Side-chain changes in a nanobody against a DUF2007 protein

The target was a DUF2007 domain-containing protein from Burkholderiales.

Target sequence: MEMVPIYTCLSESEAVVITSMMTAYDIDFLISNKHFGTMYPGVISTGLSEQILLVREDQVDIAKELLRSFIEHKDEN

Starting nanobody, numbered sequentially along the chain: QVQLQESGGGLVQPGGSLRLSCTASESISNFNILGWYRQISGKERELVARIYDAIDMSDYSDSVKGRFTITRDNTKNTVYLQMNSLKRGDTAVYYCNARRNVGGRPEDIWGQGTQVTVSS

Predicted starting complex, target first:
Amino acid sequence: MEMVPIYTCLSESEAVVITSMMTAYDIDFLISNKHFGTMYPGVISTGLSEQILLVREDQVDIAKELLRSFIEHKDEN
Amino acid sequence: QVQLQESGGGLVQPGGSLRLSCTASESISNFNILGWYRQISGKERELVARIYDAIDMSDYSDSVKGRFTITRDNTKNTVYLQMNSLKRGDTAVYYCNARRNVGGRPEDIWGQGTQVTVSS
């Protein structure tokens, strides 16, 4: 079973919320940290990195629809 | 305490149909996932079908696709499993499951199970 990247989180707070949602809906997921250090040493100033959400390949469609539903609710703010 | 009560199990001939019902002691709209699992004798409990509150999608195991249908009725606090074209291999104890996130932790509620026996 392969893990498929489906979303890049732009902040730590977004990653926490998305992780909680994936857990609540029983999605098998991973968070992978992507680091610019190998390309641009010293550009990463705080230890922050892109957090990439990967999900099990047979849950990609469900996970994407959950993300779409979640983003629509956030837009009301 | 949330409780789930299954009904509708029984003895049926191959090719027959049954409808399982699962009634919750509180609103089923309070749960993120509602589903049916089964335990075939000598095996681990396995997913049969699940339905999600936030999206219009249902999930089925390959062994039941096209034969079983999960639905819900929020007004009756009930989730159903319509089982058609039953086979001897569908003989199992069927469990209702409801899942929600309470205070950041997943909570799974299980029914006591209902026996389905496919035999002639």

None of these binders was made or assayed, and all structures and effects on binding are predictions.

The first mutant combined L34I, A54L, N101S and D108N, and it ranked higher than the starting nanobody. In CDR2, A54 had touched only target Y25, whereas the longer leucine also reached L66 and S69 on a target helix. In CDR3, serine 101 made lighter contact with target A24 than asparagine had, and nanobody R99 gained a hydrogen bond to the A24 backbone. Positions 34 and 108 had no lasting contact before or after. The added nonpolar packing at 54 was a plausible source of the gain, although no change was isolated. This mutant became the current lead.

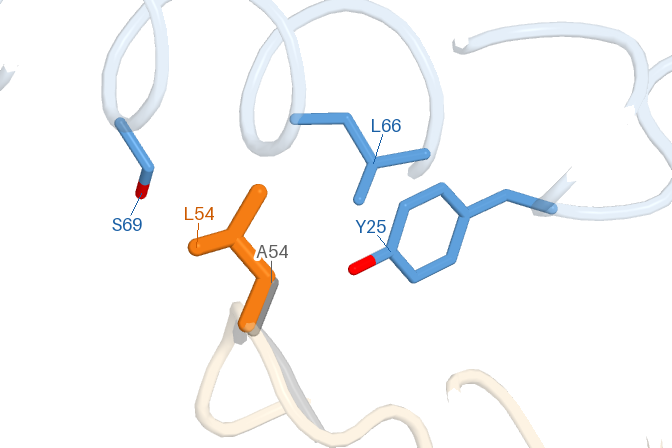
A54L with target Y25, L66 and S69, showing the old side chain in gray, the new one in orange and target residues in blue. Throughout, dashed lines are the polar contacts of just the one model drawn; some don't hold up in repeat predictions, and the text doesn't count them.

Adding F31L, S58A, G103N and P106V was computed to be favorable. Proline 106 in CDR3 had only grazed target T23, while the branched valine packed against it. The other changed positions, one in each CDR, made no persistent contact with either side chain. Valine may have helped by covering the methyl group of T23, but exchanging a glycine and a proline can also alter a loop's flexibility. All four changes were carried forward in the current lead.

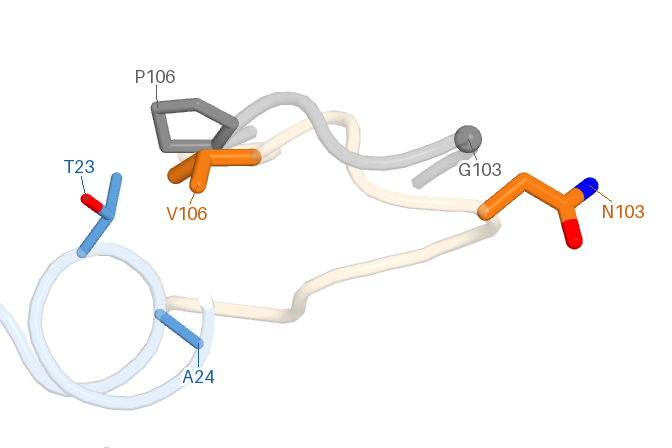
P106V and G103N with target T23 and A24.

S101I was inferior to the current lead by the score. Serine 101 by now rested against target A24, and isoleucine did the same without finding another partner. The contacts did not explain the loss, though the site may have had little room for a branched side chain. Serine was retained.

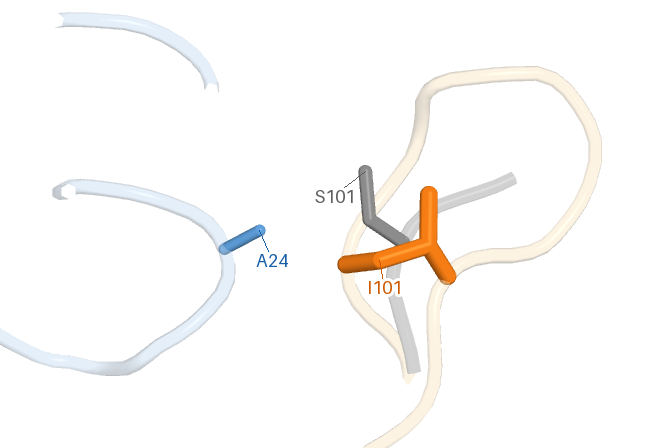
S101I beside target A24.

The combination N32Q, R50N, Y52F and I55T gave a large predicted loss. In the current lead, N32 of CDR1 hydrogen-bonded to target Y25 and packed against it. In CDR2, R50 formed a salt bridge with target D26, Y52 lay against I62, and I55 covered I62, E65 and L66. The mutant could not be placed reliably on the target, so its new contacts were unknown. Removing a positive charge and making a nonpolar contact residue polar were both reasonable suspects. The set was discarded.

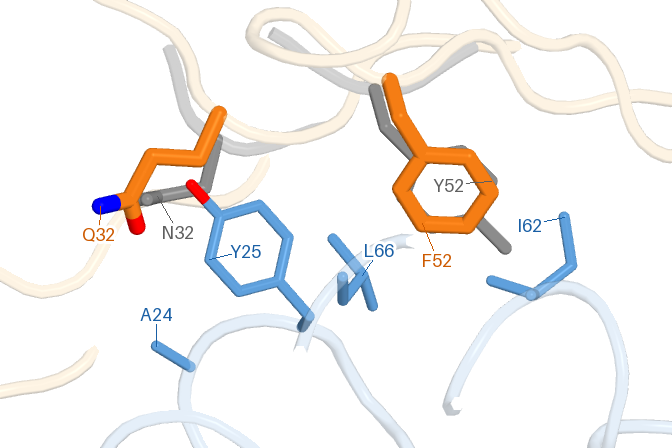
Y52F and N32Q with target A24, Y25, I62 and L66, the mutant laid onto the earlier design's pose.

A mutant carrying I33F, L54I, I55Y and R99K ranked far lower than the current lead. I33 and L54 had both packed against target Y25, and L54 also had a backbone hydrogen bond to S69. R99 had bonded to the backbone of target T23 and A24 while pairing with D26. In the mutant the nanobody shifted: F33 brushed target E2, I54 met P5 and Y7, K99 paired with E57, and Y55 had no stable partner. The unchanged N32, R50 and S101 also lost contacts. The new aromatic rings may have been too bulky for the original site, but the effects could not be separated, and none of the changes was kept.

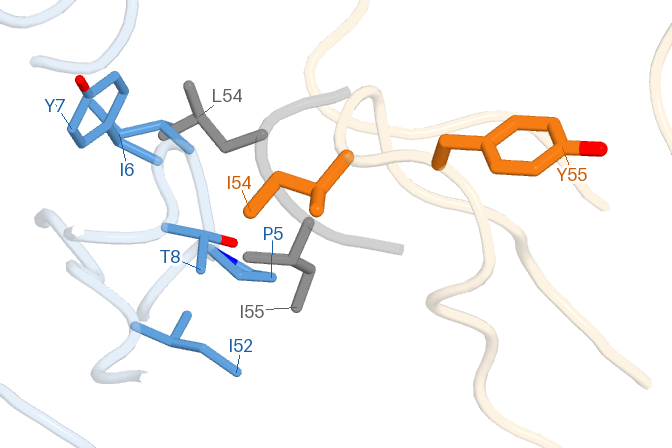
L54I and I55Y with target P5, I6, Y7, T8 and I52, the old binder laid onto the new pose.

I55N alone was predicted to diminish binding sharply. Asparagine formed a hydrogen bond with target E65 but gave up the packing of isoleucine against I62, E65 and L66. The neighboring L54 also lost its backbone bond to S69. Target I62 and L66 lie one helical turn apart and offer a nonpolar patch, and a hydrogen bond at its edge was apparently poor compensation for uncovering it. Isoleucine stayed.

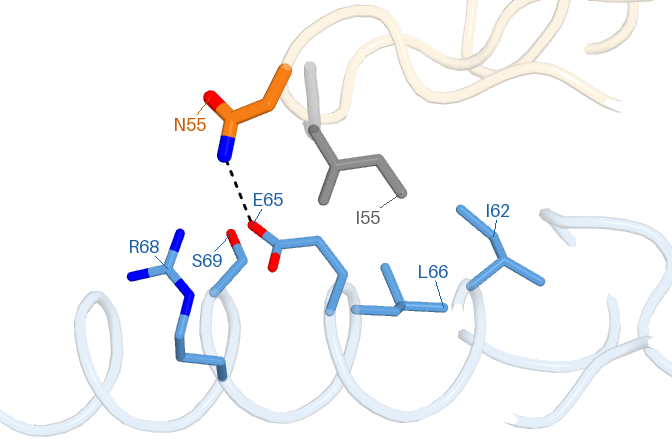
I55N with target I62, E65, L66, R68 and S69.

Together, N32Q, I33Y, Y52V and D53E were computed to be strongly unfavorable. Nanobody N32, I33 and D53 had clustered around target Y25, with N32 and D53 hydrogen-bonding to it, while Y52 contacted I62. No dependable arrangement of the complex emerged for the mutant. Enlarging the residues around Y25 may have crowded its ring, and valine may have been too short at 52. The current lead was unchanged.

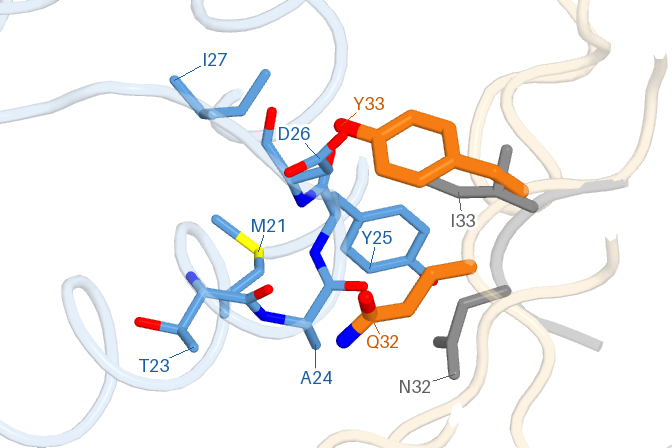
I33Y and N32Q with target M21, T23, A24, Y25, D26 and I27, the mutant laid onto the earlier design's pose.

R105I ranked about level with the current lead. Neither arginine nor isoleucine at this CDR3 position kept contact with the target, which probably explained why so large a difference in chemistry mattered so little. The change was not adopted.

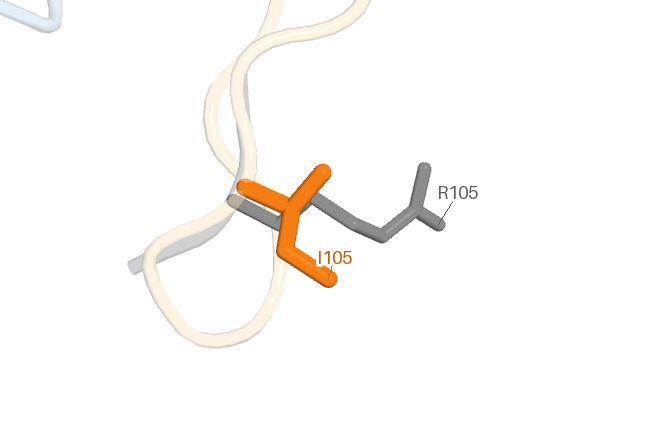
R105I, with no target residue close enough to be drawn.

S29D was computed to be essentially neutral. Serine 29 in CDR1 had no regular partner on the target, and aspartate found none. The added negative charge was presumably too remote to disturb the interface, and serine was kept.

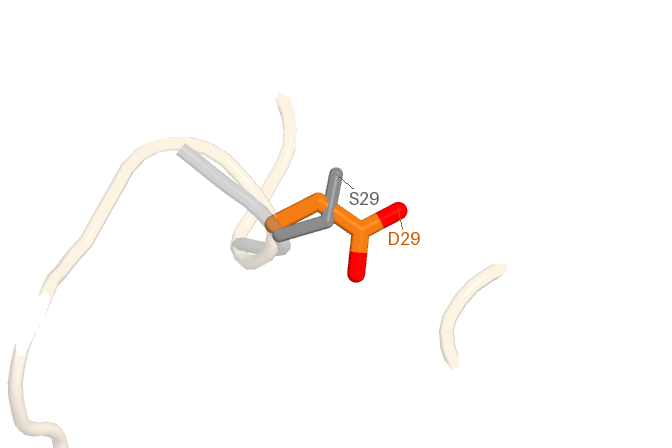
S29D, with no target residue near enough to appear.

R99Y produced a large predicted loss. The guanidinium group of arginine can donate several hydrogen bonds while carrying a positive charge, which suited the spot where a target helix ends at T23 to Y25 and gives way to the loop residue D26. Tyrosine could not supply that combination. The nanobody took up a different pose, with Y99 against target I52, suggesting that R99 had helped to fix the original orientation. Arginine was retained.

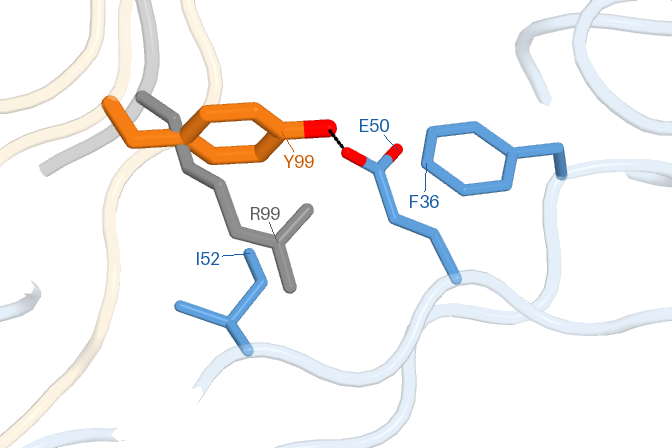
R99Y with target F36, E50 and I52, the old binder laid onto the new pose.

R50V was also far inferior by the score. Arginine 50 had packed against target D26 and formed a salt bridge with it. The short, uncharged valine made no lasting contact, and the pose again changed. Since R99 was still present, the result suggested that D26 was best held by both arginines together. R50 remained in the current lead.

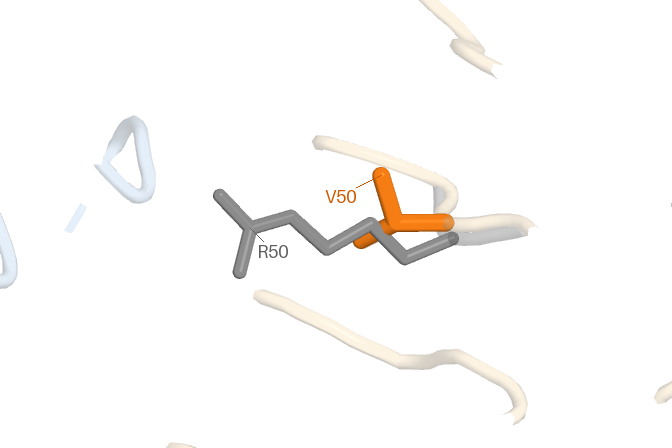
R50V, the old binder laid onto the new pose, with no target residue close enough to be drawn.

Y52L was predicted to diminish binding greatly. Tyrosine had packed against target I62, whereas leucine contacted Y25 and L66. Nanobody N32 gained contact with A24, but D53 lost its hydrogen bond and packing with Y25, and L54 lost its backbone bond to S69. Nonpolar character alone was evidently insufficient here, perhaps because the flat ring both covered I62 and supported the rest of CDR2. The mutant was set aside.

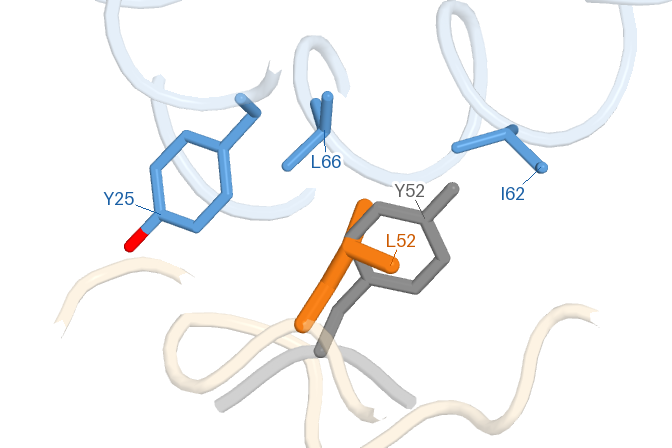
Y52L with target Y25, I62 and L66.

R99K on its own ranked lower than the current lead, though the loss was less severe than with tyrosine. Lysine still lay against target D26, but the salt bridge and the hydrogen bonds to the T23 and A24 backbone were gone. Its single amino group preserved the charge but probably could not span the partners reached by the broad guanidinium group. Arginine again stayed.

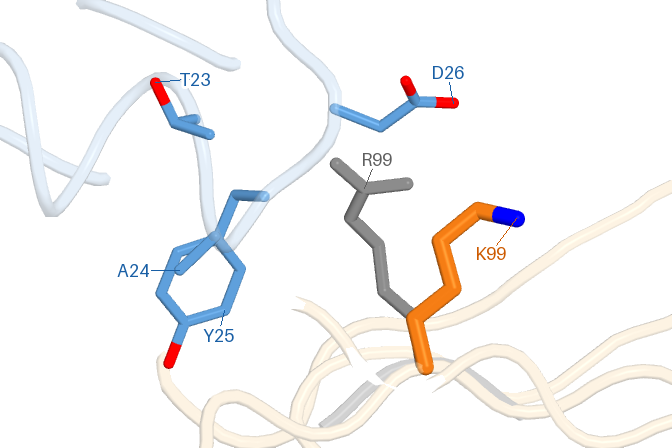
R99K with target T23, A24, Y25 and D26.

Changing CDR2 with Y52W, L54S, I55V and M57Y was computed to be highly unfavorable. The original residues had jointly covered target Y25 and the helical surface from D61 to S69, with M57 against D61, I62 and E65. The mutant gave no trustworthy pose from which to read contacts. Smaller side chains at 54 and 55 and bulkier ones at 52 and 57 probably spoiled the fit, although no single change could be blamed. All were dropped.

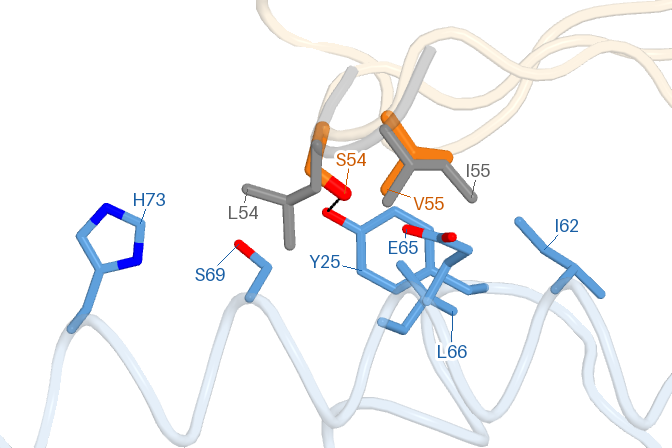
L54S and I55V with target Y25, I62, E65, L66, S69 and H73.

The mutant with Y52F, R99K, N103G and V106A gave a predicted loss. Phenylalanine kept the contact with target I62 and added one with Y25. Lysine formed a salt bridge with D26 this time, yet still lacked the backbone hydrogen bonds of arginine. Alanine 106 no longer reached target T23, and position 103 remained out of contact. Elsewhere, nanobody D59 met target I62, while R50 lost its packing on D26 and M57 its packing on E65. Because R99K had been unfavorable alone, the other changes could not be judged individually, and the current lead stood.

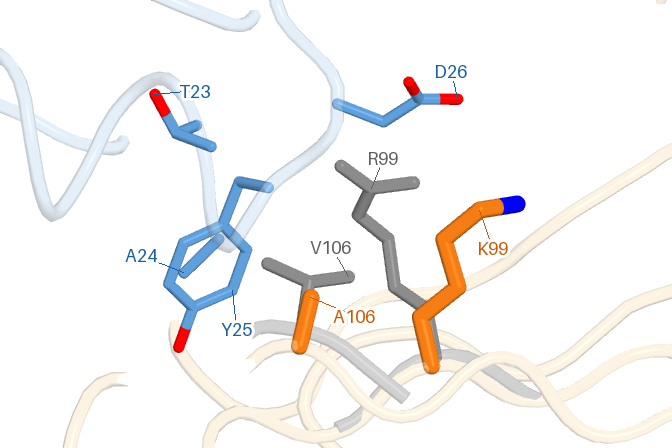
R99K and V106A with target T23, A24, Y25 and D26.

D53I was predicted to boost binding. Aspartate 53 in CDR2 had hydrogen-bonded to target Y25 and packed against it, whereas isoleucine made no persistent contact. Nanobody N32 gained packing with A24, while L54 lost its backbone bond to S69 and M57 lost contact with D61. These contacts did not account for the gain. One possibility was that partly burying a carboxylate near an acidic target surface had cost more than its hydrogen bond returned. This mutant became the current lead.

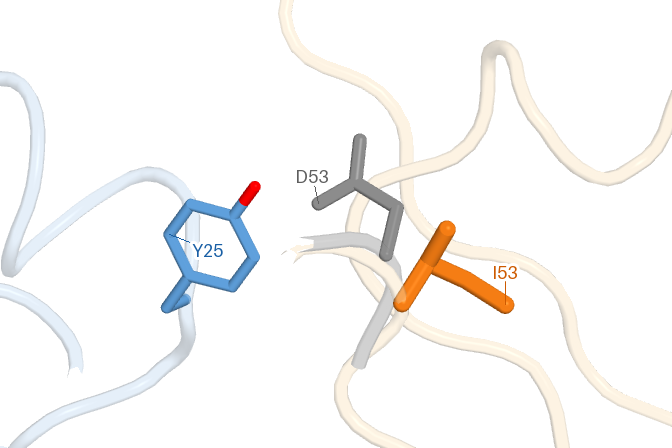
D53I beside target Y25.

R105I, introduced into this new background, again left the ranking about the same. Neither side chain engaged the target in a lasting way, consistent with the earlier result, and arginine was kept.

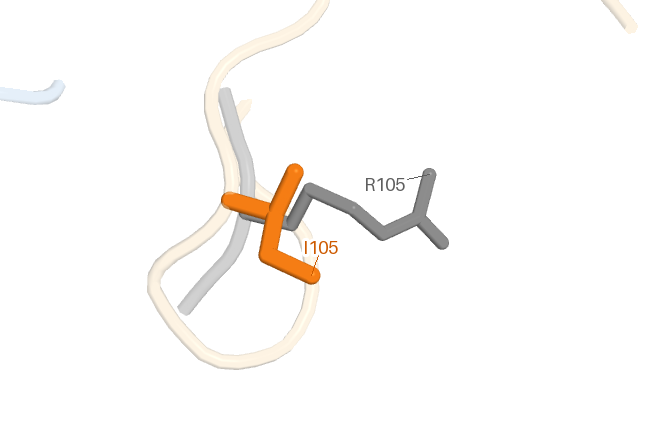
R105I in the D53I background, with no target residue close enough to be drawn.

The best design overall was therefore the D53I mutant, which differed from the start by F31L, L34I, D53I, A54L, S58A, N101S, G103N, P106V and D108N. It was far superior to the starting nanobody by the score, and its interface was predicted with confidence.

Final sequence: QVQLQESGGGLVQPGGSLRLSCTASESISNLNIIGWYRQISGKERELVARIYILIDMADYSDSVKGRFTITRDNTKNTVYLQMNSLKRGDTAVYYCNARRSVNGRVENIWGQGTQVTVSS

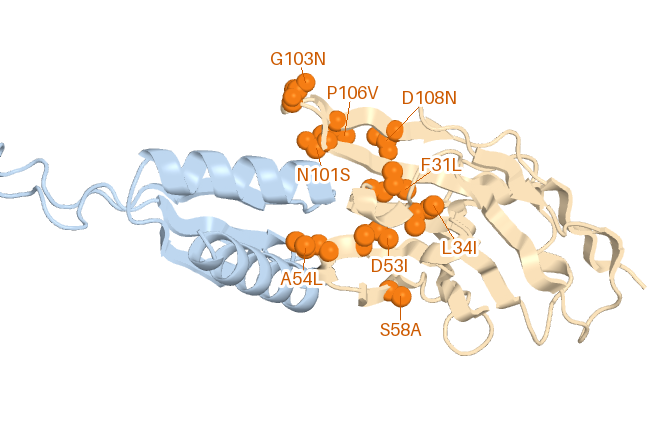
The whole final complex, with the target in pale blue, the binder in pale orange and side chains that differ from the start as orange spheres.

The predictions favored a binder that combined positive charge at target D26 with close nonpolar packing around Y25 and the I62 to S69 helix. Arginine was preferred at both nanobody positions 50 and 99, with R99 also bonding to the T23 and A24 backbone. The helix was best served by an aromatic ring at 52 and isoleucine at 55, each supported by a single-change mutant, flanked by L54 and M57. N32 and I33 held target Y25 through a hydrogen bond and packing, though neither was varied alone. At the edge, the small S101 lay against A24 and V106 against T23.

The predictions argued against replacing either of those arginines, even with lysine at 99, and against a polar residue at 55, leucine at 52 or isoleucine at 101. They preferred isoleucine to aspartate at 53 despite the lost hydrogen bond, and they offered little reward for the changes tried away from the interface at 29 and 105.